# Edits to a minibinder against a Malacoplasma iowae thiamine-binding protein

The starting design was an 88-residue minibinder that lay against its target, the thiamine-binding protein of Malacoplasma iowae (possibly a single domain of it), through one strand and one helix. All structures and binding effects were predictions from modeled interfaces, and none was measured.

Target sequence: MKNATLSLKILRINHDKDIVFKMVDDVIDIIKNSNLNYLVGPSETTIDGNIDELMNLLSSIMNFVKESSDPVFISSQFYYQKRGITPLEEKIKNK

Starting design: NDIEIKTIDDDDDDYRFSATAVVNDNGASLVAHIRARLDDDDDDDSVIMSFSVFFDNDDDDDDELNDLVLKILSYFFSVFKKLVDRIR

The two are predicted to dock like this:
């Protein structure tokens, strides 16, 4: 059972939309390779896991994006709940 | 280079923590914010912790800025683990 959620937003500052989308696609590929459940939302990507899994994931993403020659903004939020988190499918049911 | 760390406690069984790091050097810059809140609820305690960082990496200083970003991330993880341990 998963007891944490990582919400993640990454913005590369570049006029070329293809360059910006490429970084987003590469980050999503890193998330896919973690084998954790995730959902790409309208403004953020949400990933469920345990705290160690999510910390390792964010470390991998940071190691990738730190090589950017453009300015980068990263916003992340960890949510841990002792009894376990609401599964992603239930989080989006009421939309 | 300015680094400011503040801890804010709330008497309402919440714990709040805020830290800011600002570095401007040689055309490179970094601003990082860490915020944390511990929410104590009868049998279902939780931790919310945010990390945001903006960095503009000048090619001449890539290694130093990259190292600092990773150090700040490591600090964020250590605080998060401590807060989770308080309620686990």
């Amino acid at each position: 059972m998963k007891n944490a959620t990582l919400s993640l937003k990454i913005l590369r500052i570049n006029h070329d939309k293809d360059i910006v989308f490429k970084m987003v696609d590469d980050v999503i590929d890193i998330i896919k390779n973690s084998n954790l459940n995730y959902l790409v939302g309208p403004s953020e990507t949400t990933i469920d896991g345990n705290i160690d899994e999510l910390m390792n994931l964010l470390s991998s993403i940071m190691n990738f994006v730190k090589e950017s020659s453009d300015p980068v903004f990263i916003s992340s939020q960890f949510y841990y709940q002792k009894r376990g988190i609401t599964p992603l499918e239930e989080k989006i049911k009421n939309k | 280079n300015d680094i400011e760390i503040k801890t804010i406690d709330d008497d309402d069984d919440d714990y709040r923590f805020s830290a800011t790091a600002v570095v401007n050097d040689n055309g490179a810059s970094l601003v990082a914010h860490i915020r944390a809140r511990l929410d104590d609820d009868d049998d279902d305690d939780s931790v919310i912790m945010s990390f945001s960082v903006f960095f503009d990496n000048d090619d001449d200083d890539d290694d130093e800025l990259n190292d600092l970003v990773l150090k700040i991330l490591s600090y964020f993880f250590s605080v998060f683990k401590k807060l989770v341990d308080r309620i686990r």

Residues belong to the binder unless marked as the target's. Strand 4, spanning D44 to D56, paired through backbone hydrogen bonds with the target strand running from V72 to Q81. Helix 1 rested against the target's helical residues from I51 to K66 and against its strand residues F78 and Y80. Each step edited the best design so far, called the reference.

## 1. D44A, F77T, V84I

By the model's reckoning, the D44A, F77T, V84I variant was a weaker binder than the reference. A44 lost the hydrogen bond to target Q81. F77 had packed against target M55, L58 and F78, whereas the small, polar T77 reached only M55. I84 added target I51 to its contact with target Y80, but this probably could not offset the losses.

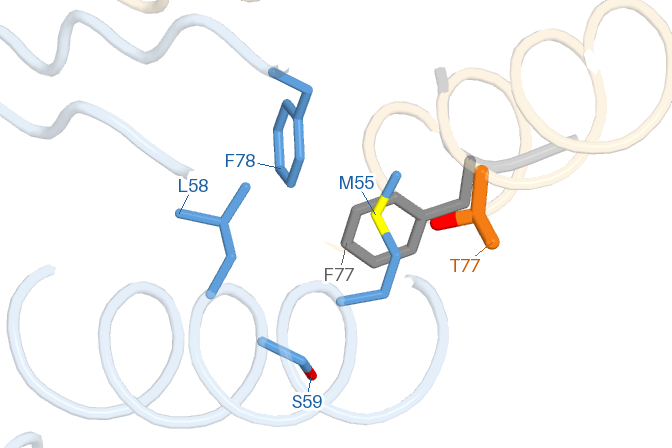
F77T near target M55, L58, S59 and F78, with the old side chain gray, the new one orange and target residues blue. Only one of the repeated predictions is pictured each time, with dashes for its possible hydrogen bonds; the discussion ignores those that don't recur across predictions.

## 2. S52D, V53M, F54L

For S52D, V53M and F54L, the prediction was essentially unchanged binding. On the strand, D52 gained a hydrogen bond to target S75 but left target F73. M53 kept its backbone pairing with target I74 without packing against it, and L54 retained target F73 while losing P71 and V72. The new polar bond may have balanced the reduced packing.

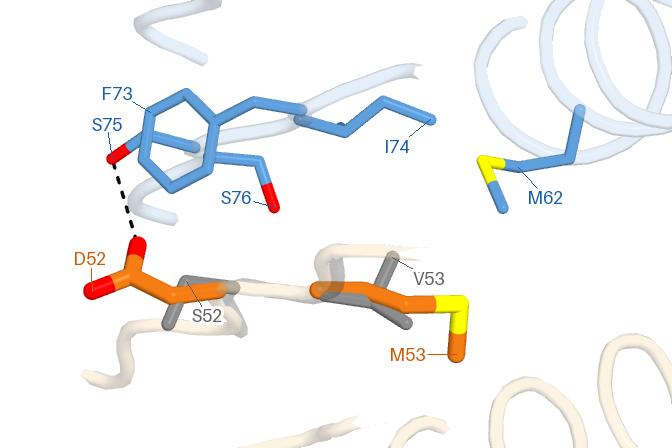
S52D and V53M with target M62, F73, I74, S75 and S76.

## 3. S46F, S50Y, F51Y

With S46F, S50Y and F51Y applied, predicted binding fell sharply. S46 had touched target Y79, S50 had hydrogen-bonded to target Q77, and F51 had paired with target S76. The variant could not be placed reliably, so its contacts were unknown. Replacing serines with large rings, or adding a hydroxyl at 51, may have disturbed the strand pairing.

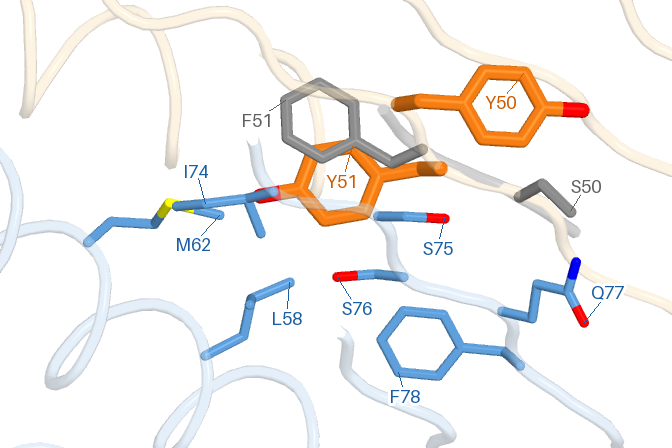
F51Y and S50Y with target L58, M62, I74, S75, S76, Q77 and F78.

## 4. S18N, I48T, V53M

Checked in silico, S18N, I48T and V53M made little difference. Position 18, on strand 2, had no persistent target contact in either form. T48 kept target Q77 but lost Y79, and M53 again held only its backbone bond to target I74. This side-chain packing appeared dispensable.

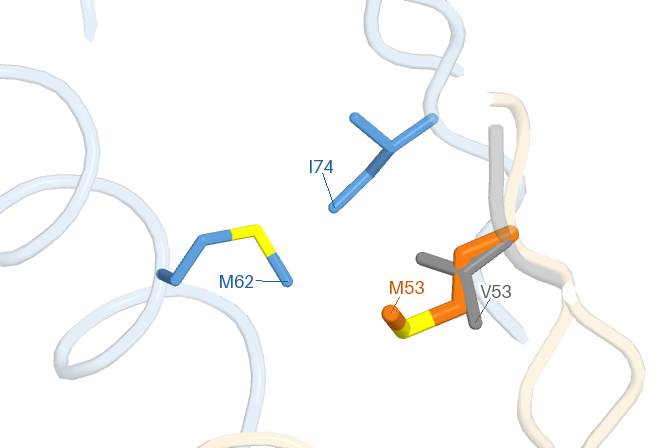
V53M with target M62 and I74.

## 5. S46G, F80L, I87K

If tested, the S46G, F80L, I87K variant would be expected to trail the reference. G46 lost target Y79. L80 still reached target I51, M55 and F78 but fell short of Y80, and K87 also left that tyrosine, only grazing target K82. A salt bridge from K81 to target D52 appeared, but evidently did not make up for the weaker nonpolar cover around target Y80.

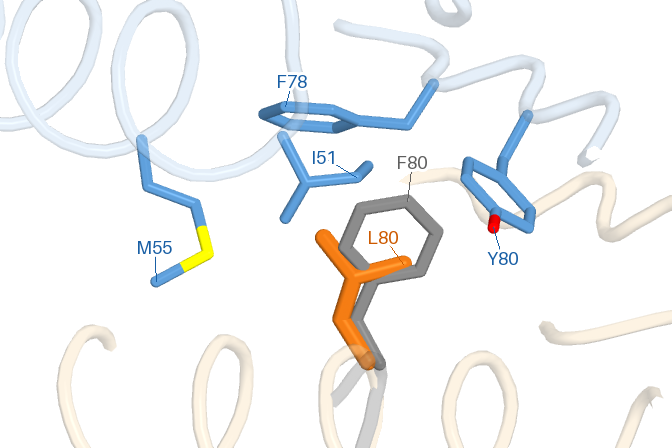
F80L with target I51, M55, F78 and Y80.

## 6. V53M, F55L, N66D

When V53M, F55L and N66D were modeled, the complex was about as stable as before. L55 kept target K66 and the backbone bond to target V72, but lost the ring's packing on target V65, V72 and I74. M53 now reached target M62. D66, on the helix, formed a salt bridge with target K66 while sitting near the like-charged target E67. Gains and losses plausibly canceled.

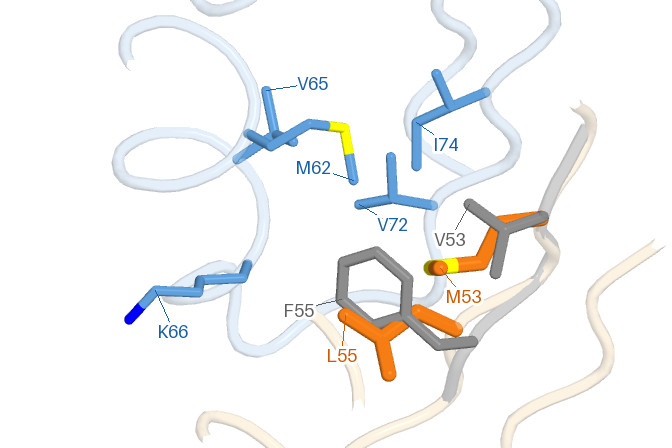
F55L and V53M with target M62, V65, K66, V72 and I74.

## 7. D44V, F77L, I87L

The model rated the D44V, F77L, I87L variant about equal to the reference. V44 gave up the bond to target Q81, and L87 stayed on target Y80. L77 lost target M55 but, unlike threonine, retained target L58 and F78, which suggested that these were the more useful contacts. F51 and V53 also picked up target L58 and M62, respectively.

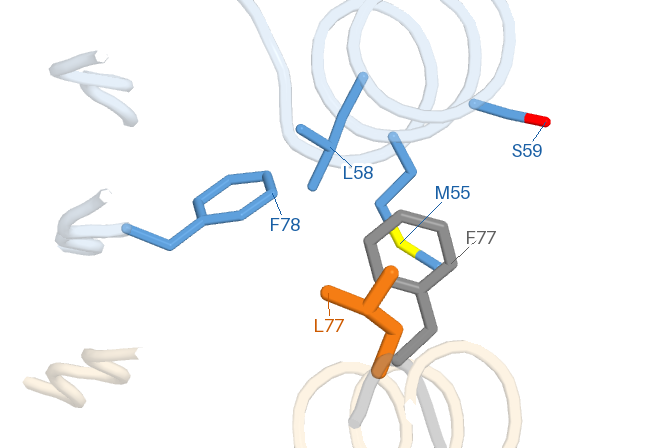
F77L with target M55, L58, S59 and F78.

## 8. D44L, D45L, F76M

Together, D44L, D45L and F76M left computed binding about level. L44 lost target Q81, while L45 preserved the backbone bond to target K82. M76 no longer held the contact that F76 had made with target F78. As in step 7, F51 and V53 gained packing on the target's helix, possibly in compensation.

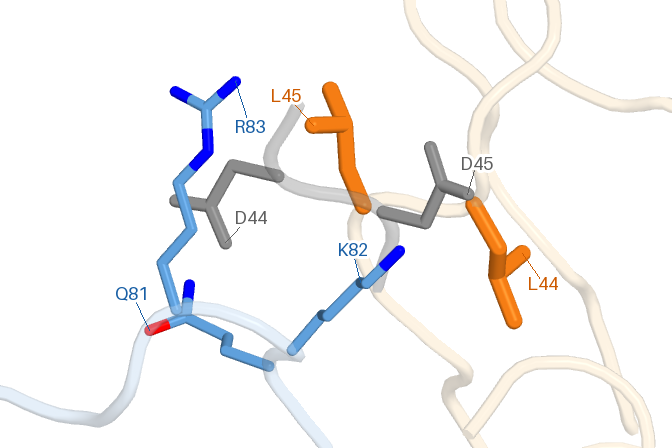
D45L and D44L with target Q81, K82 and R83.

## 9. D45G, F51L, V84I

Applying D45G, F51L and V84I raised predicted binding, and this variant became the reference. G45 and L51 kept the backbone bonds to target K82 and S76, respectively. The extra carbon of I84 extended its packing from target Y80 to I51, a good match for that nonpolar patch. However, V84I had also been part of the setback in step 1, and some strand packing was lost here, so the contacts only partly explained the gain.

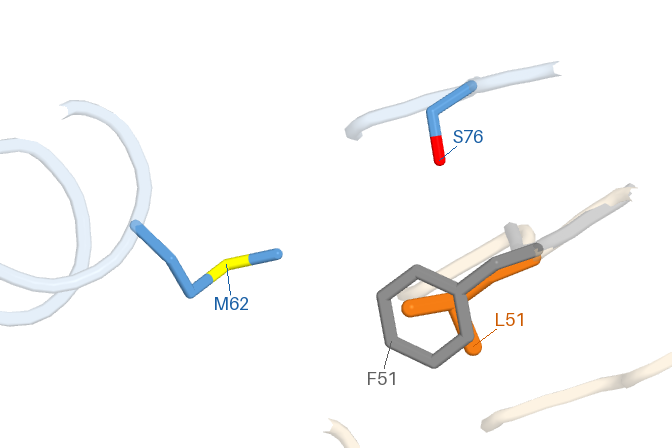
F51L with target M62 and S76.

## 10. M49A, V69I, I87L

In silico, M49A, V69I and I87L improved on the reference, and all were carried forward. Like methionine, A49 met target F78 only through the backbone. I69 kept target M62 and also reached K66, whose long side chain offers nonpolar surface. L87 retained target Y80 and gained a backbone hydrogen bond to target K82, while S50 regained its bond to target Q77. A closer helix fit was a plausible cause, although no edit was isolated.

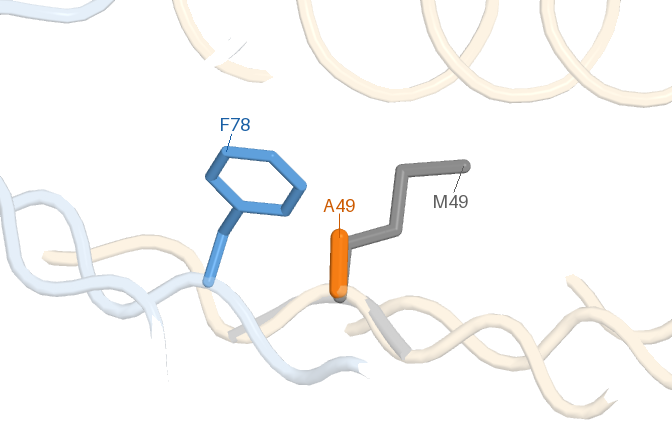
M49A with target F78.

## 11. V47T, D56F, L70F

The V47T, D56F, L70F variant was expected to come out behind the reference. T47 remained paired with target Y80 but stopped packing against it, as might follow from swapping a methyl for a hydroxyl. F70 lost the leucine's contact with target K66. F56 added target D70 to P71, apparently too little to compensate.

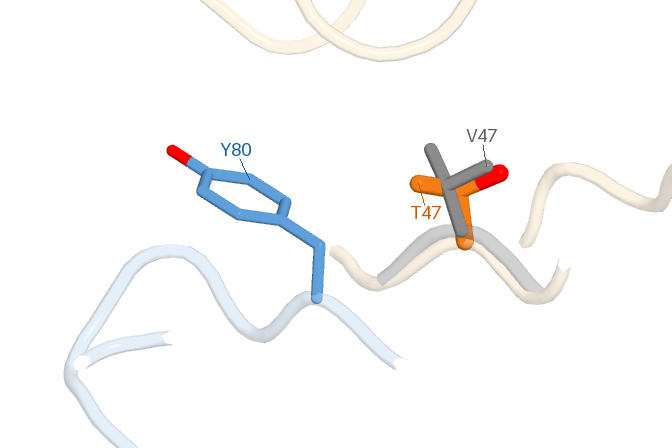
V47T with target Y80.

## 12. L51R, F55E, F80T

Modeling L51R, F55E and F80T greatly destabilized the complex, and no dependable placement emerged. L51 had paired with target S76, F55 had covered target V65, K66 and V72, and F80 had spanned target I51, M55, F78 and Y80. Charged or polar groups were probably costly to bury in these largely nonpolar surroundings.

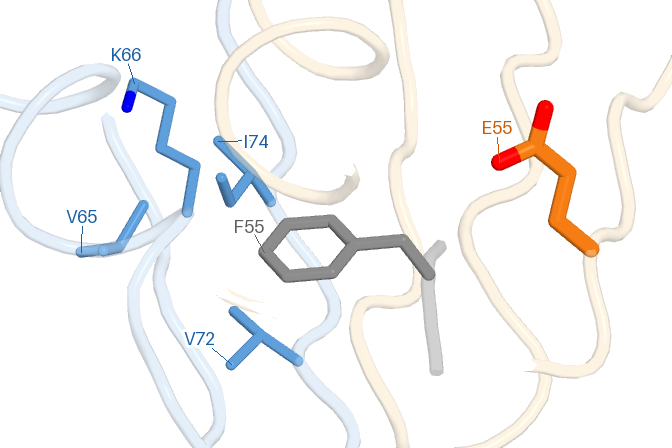
F55E with target V65, K66, V72 and I74, the variant being overlaid on the earlier design's pose.

## 13. L51F, V53L, D56N

By the model's estimate, the L51F, V53L, D56N variant bound about as well as the reference. F51 and L53 kept the backbone bonds to target S76 and I74, and N56 stayed on target P71, although I69 lost target M62. The tolerated return to phenylalanine suggested that F51L had not been the main source of the gain in step 9.

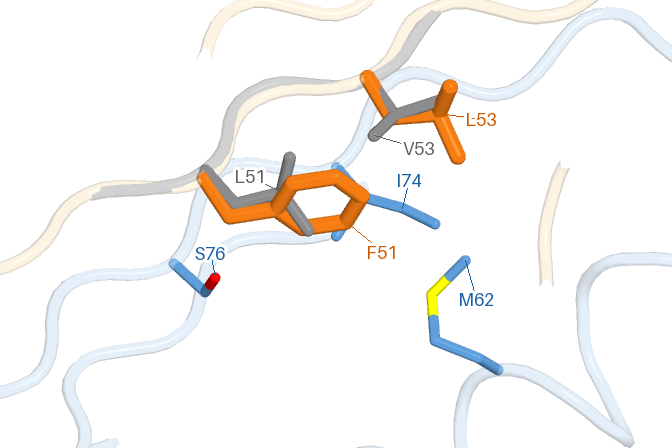
L51F and V53L with target M62, I74 and S76.

## 14. G45S, A49G, F54M

G45S, A49G and F54M were predicted to hurt binding. S45 and G49 kept their backbone bonds to target K82 and F78, and M54 added target V72 to P71 and F73. The neighboring D44, however, lost its packing on target Q81 and its contacts with target R83. That loss may have mattered, as may the flexibility of a glycine in mid-strand.

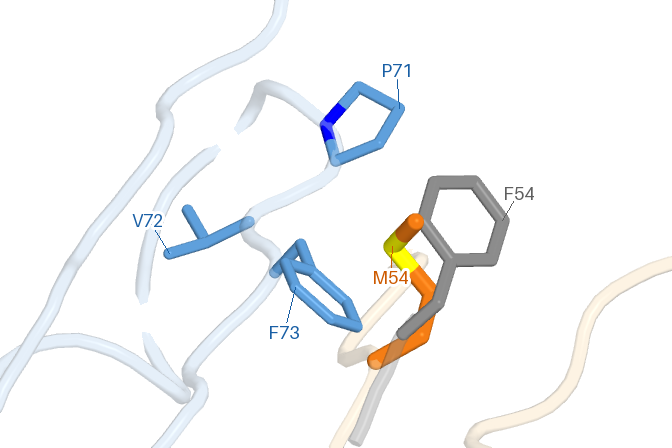
F54M with target P71, V72 and F73.

## 15. G45M, D56V, L70N

With G45M, D56V and L70N in place, computed binding went down. M45 stayed paired with target K82 and V56 stayed on target P71, but N70 lost target K66, as F70 had. D44 shed the same contacts as in step 14, hinting that glycine at 45 helped this end of the strand settle against the target.

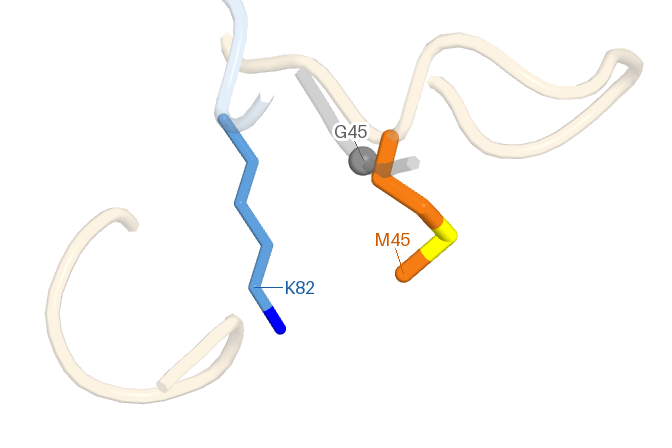
G45M with target K82.

## 16. F55M, F77W, L87F

The in silico check of F55M, F77W and L87F indicated weaker binding. M55 kept target K66 and its backbone bond but lost packing on target V65 and V72. The bulkier W77 shifted to target I51 and M55, leaving L58 and F78, the same pair that threonine had missed. F87 still bonded to target K82 but left Y80. The larger rings seemed to fit this surface less well.

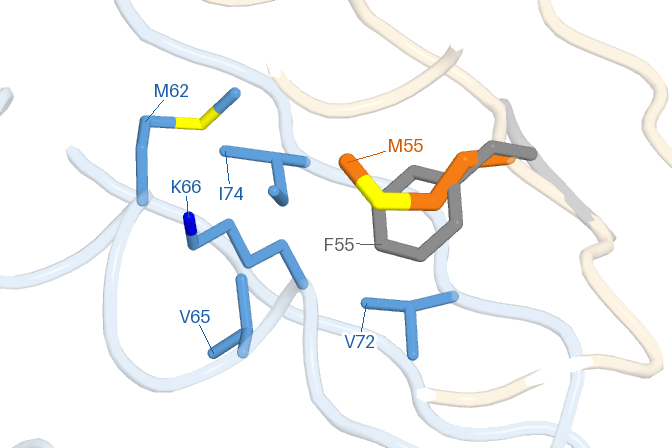
F55M with target M62, V65, K66, V72 and I74.

## 17. I48E, A49Q, L51R

If tested, the I48E, A49Q, L51R variant would be expected to fall far behind the reference. I48 had packed on target Q77 and Y79, and A49 and L51 had paired with target F78 and S76. The model found no convincing arrangement for the new complex. L51R was shared with step 12, making a buried charge at 51 a likely contributor, though it was never tried alone.

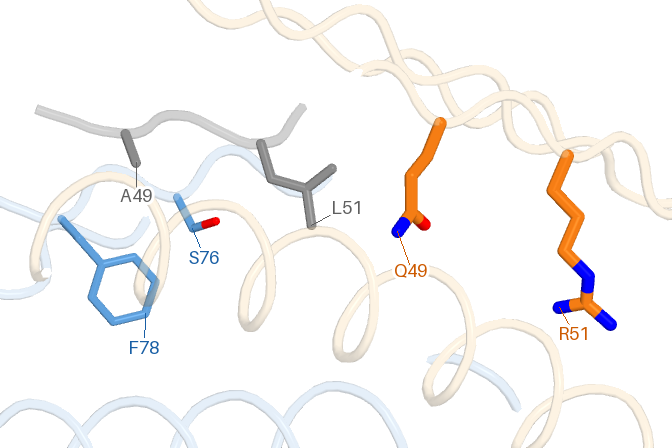
A49Q and L51R with target S76 and F78, the variant being overlaid on the earlier design's pose.

## The best design and what the target favors

The best design came from step 10 and carried D45G, M49A, F51L, V69I, V84I and I87L. It was predicted to bind better than the start, with a confidently modeled interface.

Final design: NDIEIKTIDDDDDDYRFSATAVVNDNGASLVAHIRARLDDDDDDGSVIASLSVFFDNDDDDDDELNDLILKILSYFFSVFKKLIDRLR

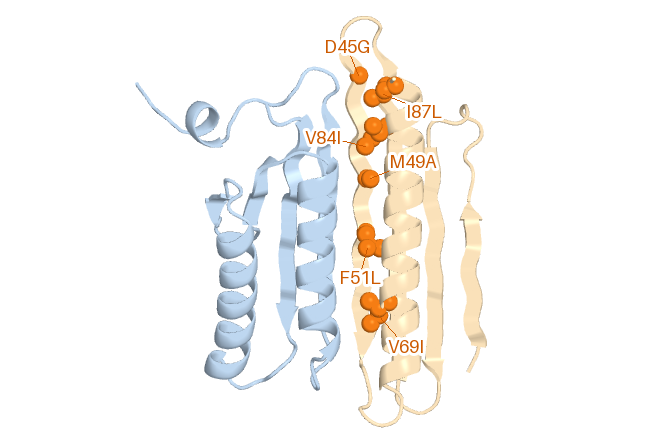
The whole final complex, with the target pale blue, the binder pale orange and side chains that differ from the start as orange spheres.

Because edits always came in groups, preferences at single positions remained inferences. The predictions favored an intact strand pairing from binder positions 45, 47, 49, 51, 53 and 55 to target K82, Y80, F78, S76, I74 and V72. The preferred residues were glycine at 45, valine at 47, alanine at 49 and nonpolar side chains at 51, 53 and 55, with leucine or phenylalanine acceptable at 51 and 55. S50 supplied a hydrogen bond to target Q77.

On the helix, the predictions favored well-fitted hydrophobic residues: I69 and L70 against target K66, the unedited L73 against target L58, S59 and M62, phenylalanine or leucine at 77 against target L58 and F78, and F80, I84 and L87 around target Y80. They argued against charge or a hydroxyl at 51, charge at 55, large rings in place of the serines at 46 and 50, smaller residues at 80, threonine or tryptophan at 77, and edits that gave up packing on target Y80.